Mutations in a minibinder against a methyl-accepting chemotaxis protein

The starting design was a 92-residue minibinder that laid its β-strands across helices of a methyl-accepting chemotaxis protein from Pseudomonadota, while a loop paired with the target's N-terminal backbone. All structures were predicted, and each effect came from comparing computed interfaces, with nothing measured.

Target: MAVQVKTLPVYKATRDALVNTLSLAESTFTDADFSYDPSSDYRKALEVINAILLQLRSLAVSMLKEIDEAIAESNLASELTARAQEAKKEADALNRAAHSINDIASVASKITGVVTGIAGLPFL

Starting design: MKLIFSKIVEMDDGLDSDDALEVAIKLLGENGYDVEEVEEQEFKVDDDDDDDDPISLYFIKAKDGSYFRVLVWPLKVNGKLRYAIVAMKVEN

Predicted structure:
């Protein structure tokens, strides 16, 4: 029997945004000189990487919960979809323009808000 | 359901979602559950997902009678191959 999840596009868009932003943060981390300085690109990139990985784990947990309970949260779905799509567009735009680790961190923070909104959806 | 683990795993070249499932089974073992049966559940999305690696969903039974829902979700989009693996124990 096939499981259907009407909110799956929200999860996929959020995943894509997180993965694209992760790739940019990892590139910044790889290019940065090692440093213990919290304001350095090295440490800022590492913090962004860890934050994105945490959000990916949280998103996956939320997705499994929704699949198991077969519940869609319609009140927030359209707003979350629009926010996720905007975050994806911003992450994609970073590839086409000059960007800093601060720009990457800003996009990651916006995506964190989407993941938090998804995790707050009632499942039952 | 009770969360047992949620983890991002990076797979070496040539490995795929079946290998990520083996990691999930190993993690269940590390959490005290000796896996006995694994059944893949069909998962169908409403939109076109032919361009993405598929999401894999499993129902796993341990020898002690515990049941688990396990998700294997590919995260690779033009970079490193990674999977989100989540295991949640089904409560009666």
């Amino acid at each position: 029997m096939a499981v259907q999840v009407k909110t799956l596009p929200v999860y996929k868009a959020t995943r894509d945004a997180l993965v694209n932003t992760l790739s940019l943060a990892e590139s910044t981390f790889t290019d940065a000189d090692f440093s213990y300085d919290p304001s350095s690109d090295y440490r800022k990139a590492l913090e962004v990487i860890n934050a994105i990985l945490l959000q990916l784990r949280s998103l996956a947990v939320s997705m499994l919960k929704e699949i198991d309970e077969a519940i869609a949260e319609s009140n927030l779905a359209s707003e979350l979809t629009a926010r996720a799509q905007e975050a994806k567009k911003e992450a994609d735009a970073l590839n086409r323009a000059a960007h800093s680790i601060n720009d990457i961190a800003s996009v990651a923070s916006k995506i964190t808000g989407v993941v938090t909104g998804i995790a707050g959806l009632p499942f039952l | 359901m009770k969360l047992i683990f949620s983890k991002i795993v990076e797979m070496d070249d040539g490995l795929d979602s079946d290998d990520a499932l083996e990691v999930a089974i190993k993690l269940l073992g590390e959490n005290g559950y000796d896996v006995e049966e694994v059944e893949e559940q069909e998962f169908k999305v409403d939109d076109d997902d032919d361009d993405d690696d598929p999401i894999s969903l499993y129902f796993i039974k341990a020898k002690d009678g515990s049941y688990f829902r396990v998700l294997v979700w590919p995260l690779k989009v033009n970079g490193k191959l990674r999977y989100a693996i989540v295991a949640m124990k089904v409560e009666n």

Residues belong to the binder unless attributed to the target. The starting design served as the current lead until another outperformed it.

Design 1. F43L, L57E and R69A changed a loop phenylalanine packed against target Val3, Val5, Leu8, Met63 and Ile67, a leucine grazing that patch, and an arginine paired with target Asp68. The design underperformed severely in silico, with no reliable placement. Adding charge beside a hydrophobic patch while removing a salt bridge may explain this.

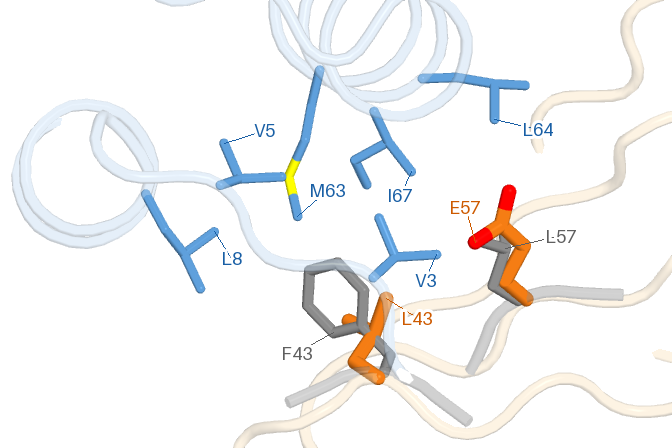
F43L and L57E on the earlier pose near target Val3, Met63 and Ile67, with old side chains gray, new ones orange and target residues blue. Only one of the repeated predictions is pictured each time, with dashes for its possible hydrogen bonds; some don't hold up in repeat predictions, and the text doesn't count them.

Design 2. S6Q, K7R and L75T altered Ser6, hydrogen-bonded to the backbone of target Arg57, Lys7, which brushed that arginine, and Leu75, which lay against target Arg15, Val19 and Leu56. The modelled interaction became far weaker and the pose uncertain. Small, polar threonine may have covered that largely nonpolar surface poorly.

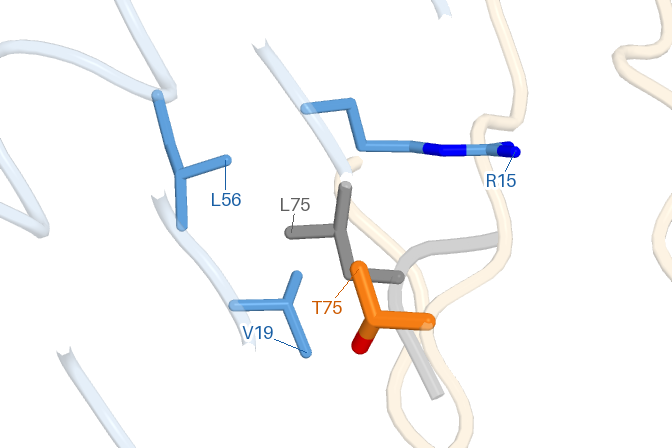
L75T beside target Arg15, Val19 and Leu56.

Design 3. K7Y, D49Y and R82Y placed tyrosines at the marginal Lys7, at Asp49, which had no steady contact, and at Arg82, the salt-bridge partner of target Glu26. Predicted binding weakened sharply, and no dependable complex formed. Losing the charge pair was one plausible cause.

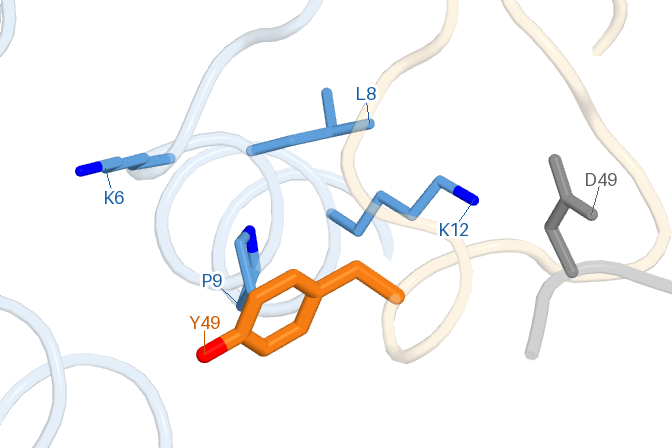
D49Y on the earlier pose near target Lys6, Leu8, Pro9 and Lys12.

Design 4. S6D and L75F revisited the serine bonded to target Arg57 and the leucine over target Val19 and Leu56. The design outperformed the start in silico and became the current lead. Asp6 formed a salt bridge with target Arg57 and touched target Val61, while Phe75 retained the hydrophobic contacts. Either charge pairing or the larger ring could have helped.

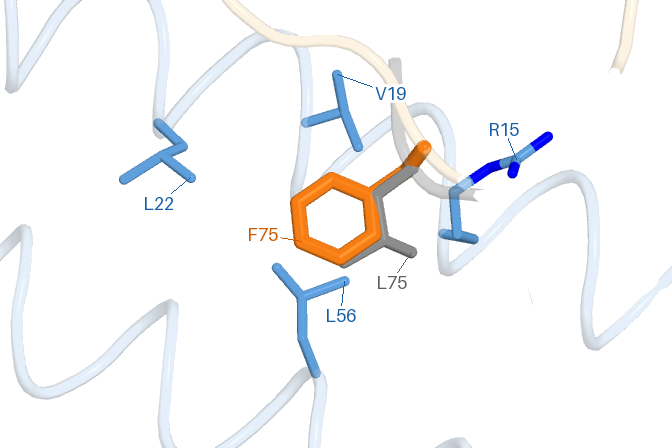
L75F among target Arg15, Val19, Leu22 and Leu56.

Design 5. M1S, I55V and F75L shortened residues resting on target Asp68, Met63 and the Val19/Leu56 patch, respectively. The modelled interaction was essentially unchanged, so the current lead stayed. Ser1 hydrogen-bonded to target Asp68, and Val55 and Leu75 kept their partners. Tolerance of leucine hinted that Asp6 had contributed to the earlier gain.

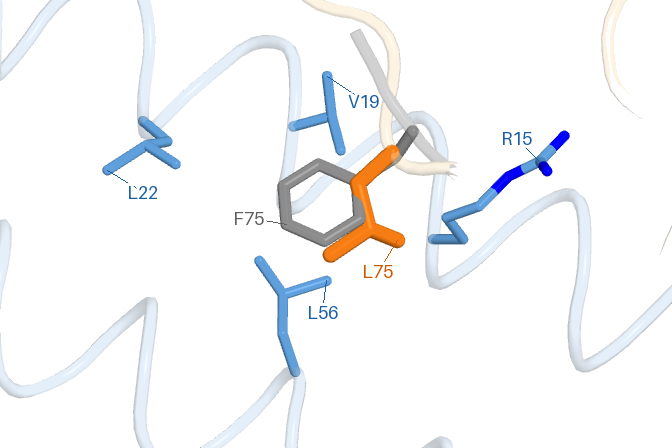
F75L among target Arg15, Val19, Leu22 and Leu56.

Design 6. N78K and V86L replaced a loop asparagine hydrogen-bonded to target Ser23 and Glu26, and a strand valine packed against target Ala60, Val61 and Leu64. Binding was predicted to weaken greatly, with no trustworthy pose. Leucine may have crowded the helix, or lysine disrupted the hydrogen bonds.

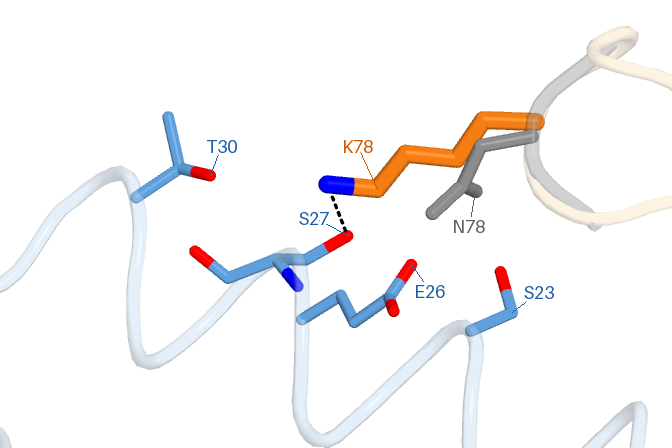
N78K near target Ser23, Glu26, Ser27 and Thr30.

Design 7. F43T, D49P, R69K and F75K changed the rings on target Val3/Val5/Ile67 and Val19/Leu56, an aspartate skimming target Lys12, and the arginine paired with target Asp68. This combination badly underperformed in silico and could not be placed reliably. Polar side chains at 43 and 75 probably suited those hydrophobic patches poorly.

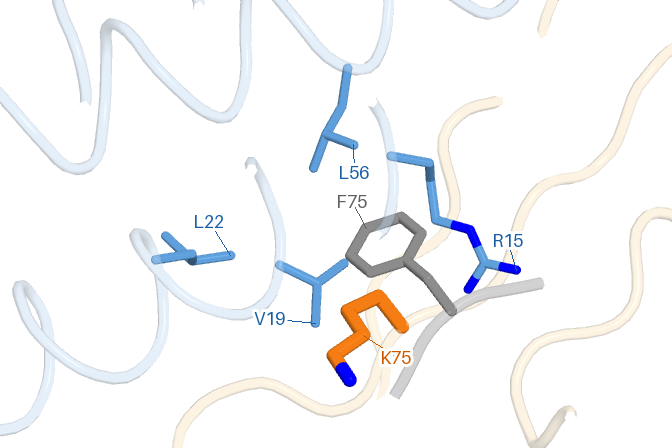
F75K facing target Arg15, Val19, Leu22 and Leu56.

Design 8. V45L and K80R involved residues that lacked steady target contacts in the current lead. Predicted binding held level, and neither was kept. Leu45 reached target Leu8, apparently to little effect, while Arg80 remained unengaged.

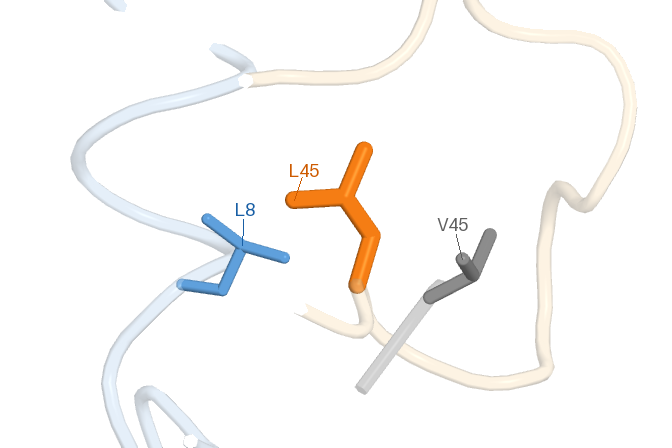
V45L beside target Leu8.

Design 9. E42D shortened a loop residue whose backbone paired with target Val3, and L71D replaced a strand leucine on target Ala60 and Leu64. The modelled interaction weakened. Asp42 lost the backbone bond, and Asp71 retained only target Leu64. A carboxylate against this nonpolar face was probably costly, although either mutation could have contributed.

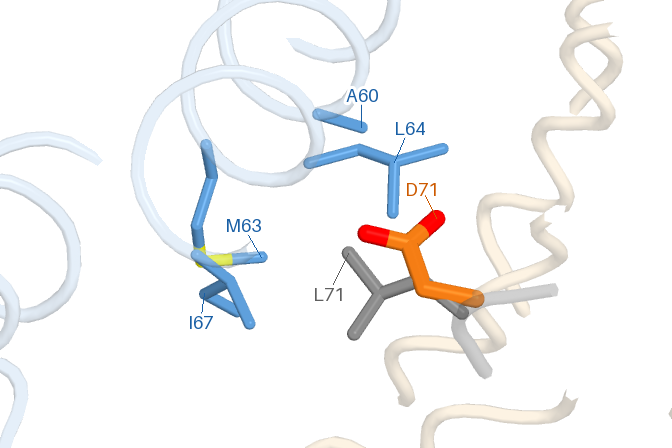
L71D facing target Ala60, Met63, Leu64 and Ile67.

Design 10. Q41E, D53N, A84V and M88I altered Gln41 on target Val3, the unengaged Asp53, Ala84 just touching target Ala60, and Met88 on target Val61, Leu64 and Lys65. Together they were predicted to strengthen binding, giving a new current lead. Val84 packed against target Arg57 and Ala60, and Ile88 against target Leu64 and Asp68, whereas Glu41 and Asn53 made only faint contact. Valine plausibly filled space that alanine had left.

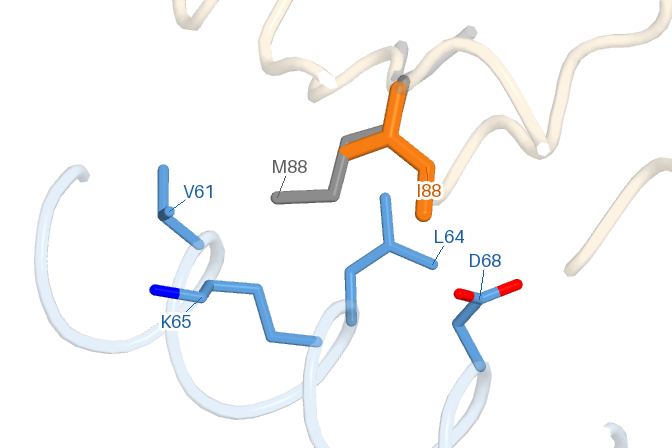
M88I near target Val61, Leu64, Lys65 and Asp68.

Design 11. F43I, D51E and I55V changed residues that packed on target Val3 and Leu8, paired with target Arg15, and touched target Met63, respectively. The design matched the current lead in silico and was not retained. Ile43 shifted to target Val5 and Val55 kept its partner. Glu51 lost the salt bridge, perhaps offset by a new hydrogen bond from Asn53 to target Arg15.

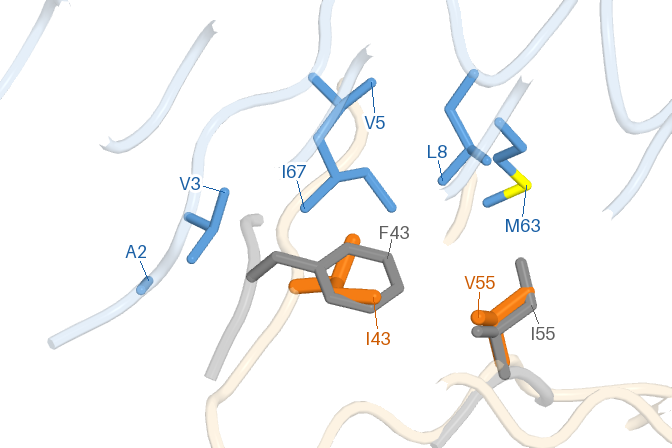
F43I and I55V near target Val3, Val5, Leu8 and Met63.

Design 12. F43L, V45L and F75L put leucine at loop positions now touching target Leu8 and at the strand position over target Val19 and Leu56. Predicted binding weakened. Leu43 moved to target Val5 and Ile67, Leu45 disengaged, and Leu75 traded target Val19 for Arg15. Since Leu45 and Leu75 had each been tolerated earlier, Leu43 or the combination may have been responsible.

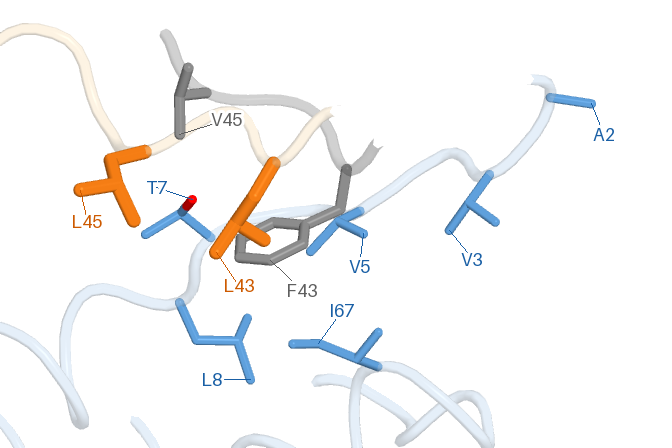
F43L and V45L near target Val3, Val5, Leu8 and Ile67.

Design 13. P74Y, K76S and R82K replaced a proline whose backbone bonded to target Arg15, a lysine grazing target Val19, and the partner of target Glu26. The modelled interaction hardly changed, and the current lead stood. Tyr74 and Ser76 made only light contact. Lys82 preserved the salt bridge, suggesting that either positive side chain could serve.

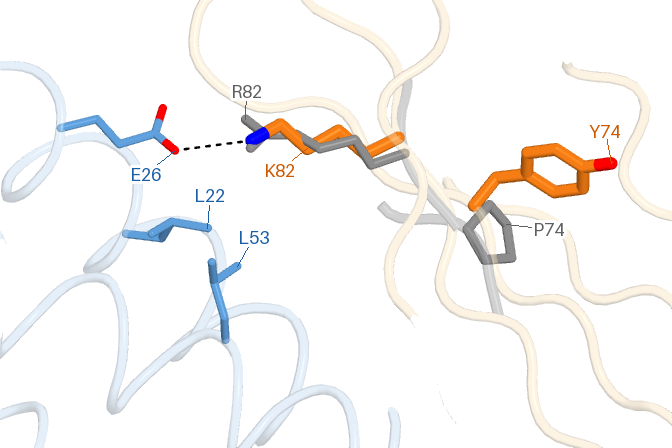
R82K and P74Y with target Leu22, Glu26 and Leu53.

Design 14. E41D, D51N and A87R changed Glu41 and Ala87, which merely brushed target Ile71 and Leu64, and Asp51, paired with target Arg15. The design underperformed heavily in silico, with no settled pose. The contacts did not explain this, since design 11 had lost the same salt bridge without penalty.

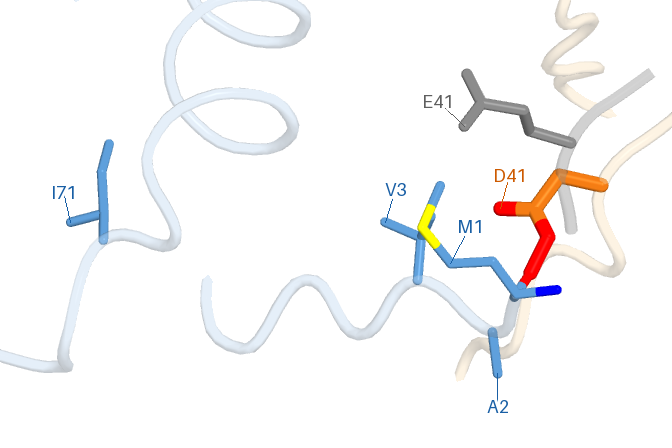
E41D near target Met1, Ala2, Val3 and Ile71.

Design 15. M1F, L71V and V77F altered Met1 on target Lys65 and Asp68, Leu71 on target Ala60, Met63 and Leu64, and Val77 on target Val19, Leu22 and Ser23. They were predicted to weaken binding. Phe1 shifted toward target Glu69, and Phe77 toward target Glu26 and Ile49. Val71 reached only target Leu64, as Asp71 had, suggesting that leucine's reach mattered.

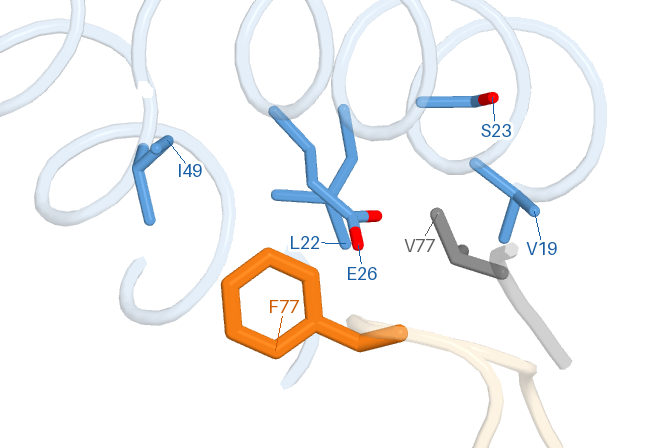
V77F among target Val19, Leu22, Ser23, Glu26 and Ile49.

Design 16. M1Y and R82Q replaced the methionine on target Lys65 and Asp68 and the arginine paired with target Glu26. A weaker modelled interaction resulted. Tyr1 scarcely touched the target and Gln82 disengaged, consistent with a preference for positive charge at 82, though the effects were not separated.

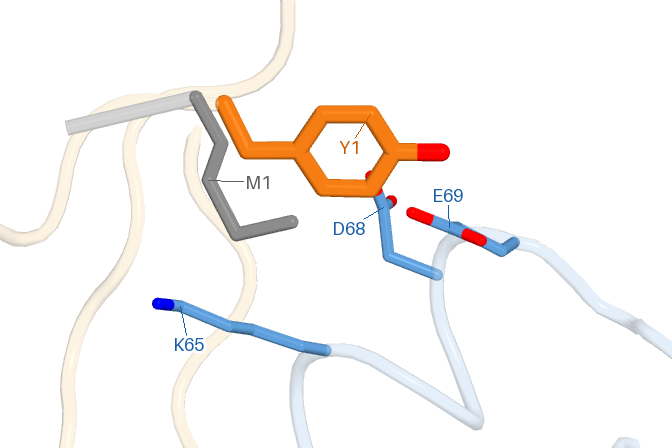
M1Y near target Lys65, Asp68 and Glu69.

Design 17. F43I, V86A and E91P changed Phe43 on target Val3 and Leu8, Val86 on target Ala60, Val61 and Leu64, and the unengaged Glu91. The design outperformed the current lead in silico and replaced it. Ile43 packed on target Val5, Ala86 only skimmed the helix, and Pro91 brushed target Asp68, whose salt bridge to Arg69 was lost. The contacts offered no clear explanation, although a smaller residue at 86 may have eased the fit.

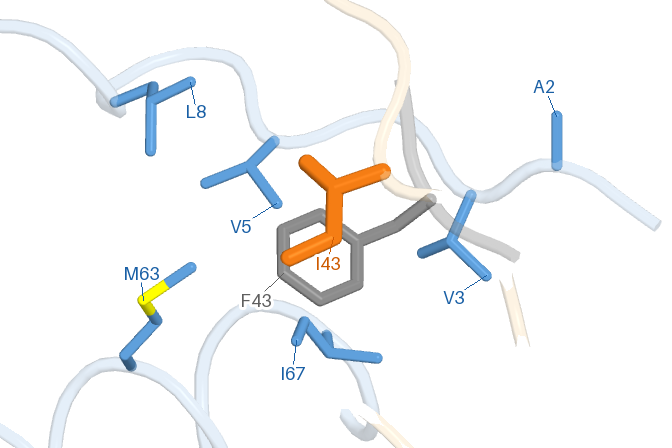
F43I near target Val3, Val5, Leu8, Met63 and Ile67.

Design 18. I55V, W73Q and I88L replaced Ile55 on target Met63, Trp73 on target Tyr11, Arg15 and Leu59, and Ile88 on target Leu64 and Asp68. The modelled interaction grew stronger, and these mutations were kept. Gln73 hydrogen-bonded to target Tyr11 and Arg15, Val55 moved to target Tyr11, Leu88 packed on target Leu64 and Lys65, and Arg69 regained its salt bridge. Glutamine's amide plausibly suited those polar partners, but its effect was not isolated.

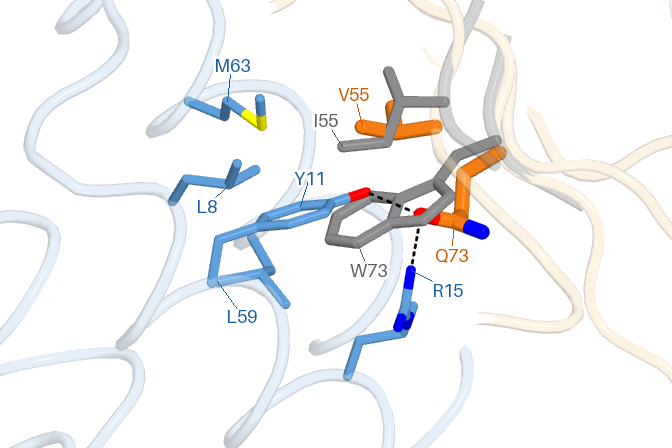
W73Q and I55V near target Tyr11, Arg15, Leu59 and Met63.

Design 18 was the best overall and far outperformed the start in silico, with a confidently predicted interface. It carried S6D, Q41E, F43I, D53N, I55V, W73Q, L75F, A84V, V86A, M88L and E91P.

Final design: MKLIFDKIVEMDDGLDSDDALEVAIKLLGENGYDVEEVEEEEIKVDDDDDDDNPVSLYFIKAKDGSYFRVLVQPFKVNGKLRYVIAALKVPN

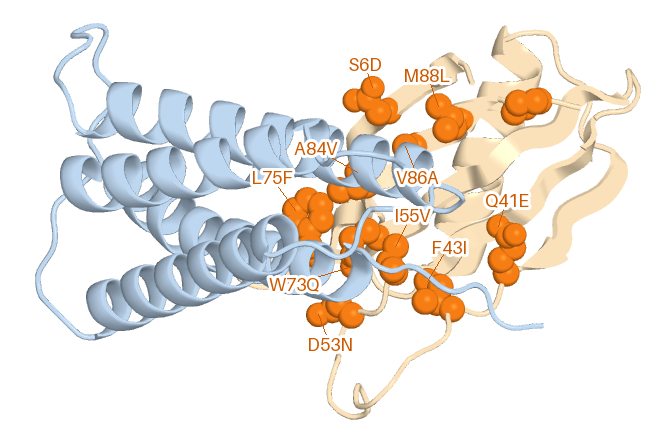
The final complex, with the target pale blue, the binder pale orange and side chains differing from the start as orange spheres.

Although mutations were always tested in groups, the predictions favored hydrophobic strands over the target helices: Leu71 on target Ala60, Met63 and Leu64, Phe75 on target Val19 and Leu56, Val84 on target Leu56 and Arg57, and Leu88 on target Leu64, with a small residue at 86. Around these, they favored complementary polar groups: Asp6 for target Arg57, arginine or lysine at 82 for target Glu26, Arg69 for target Asp68, and Gln73 for target Tyr11 and Arg15. Backbone bonds from Glu42 and Lys44 held target Val3. Designs fared worse in silico when they included polar residues at 43 or 75, shorter side chains at 71, leucine at 43 or 86, aromatics at position 1, or an uncharged residue at 82.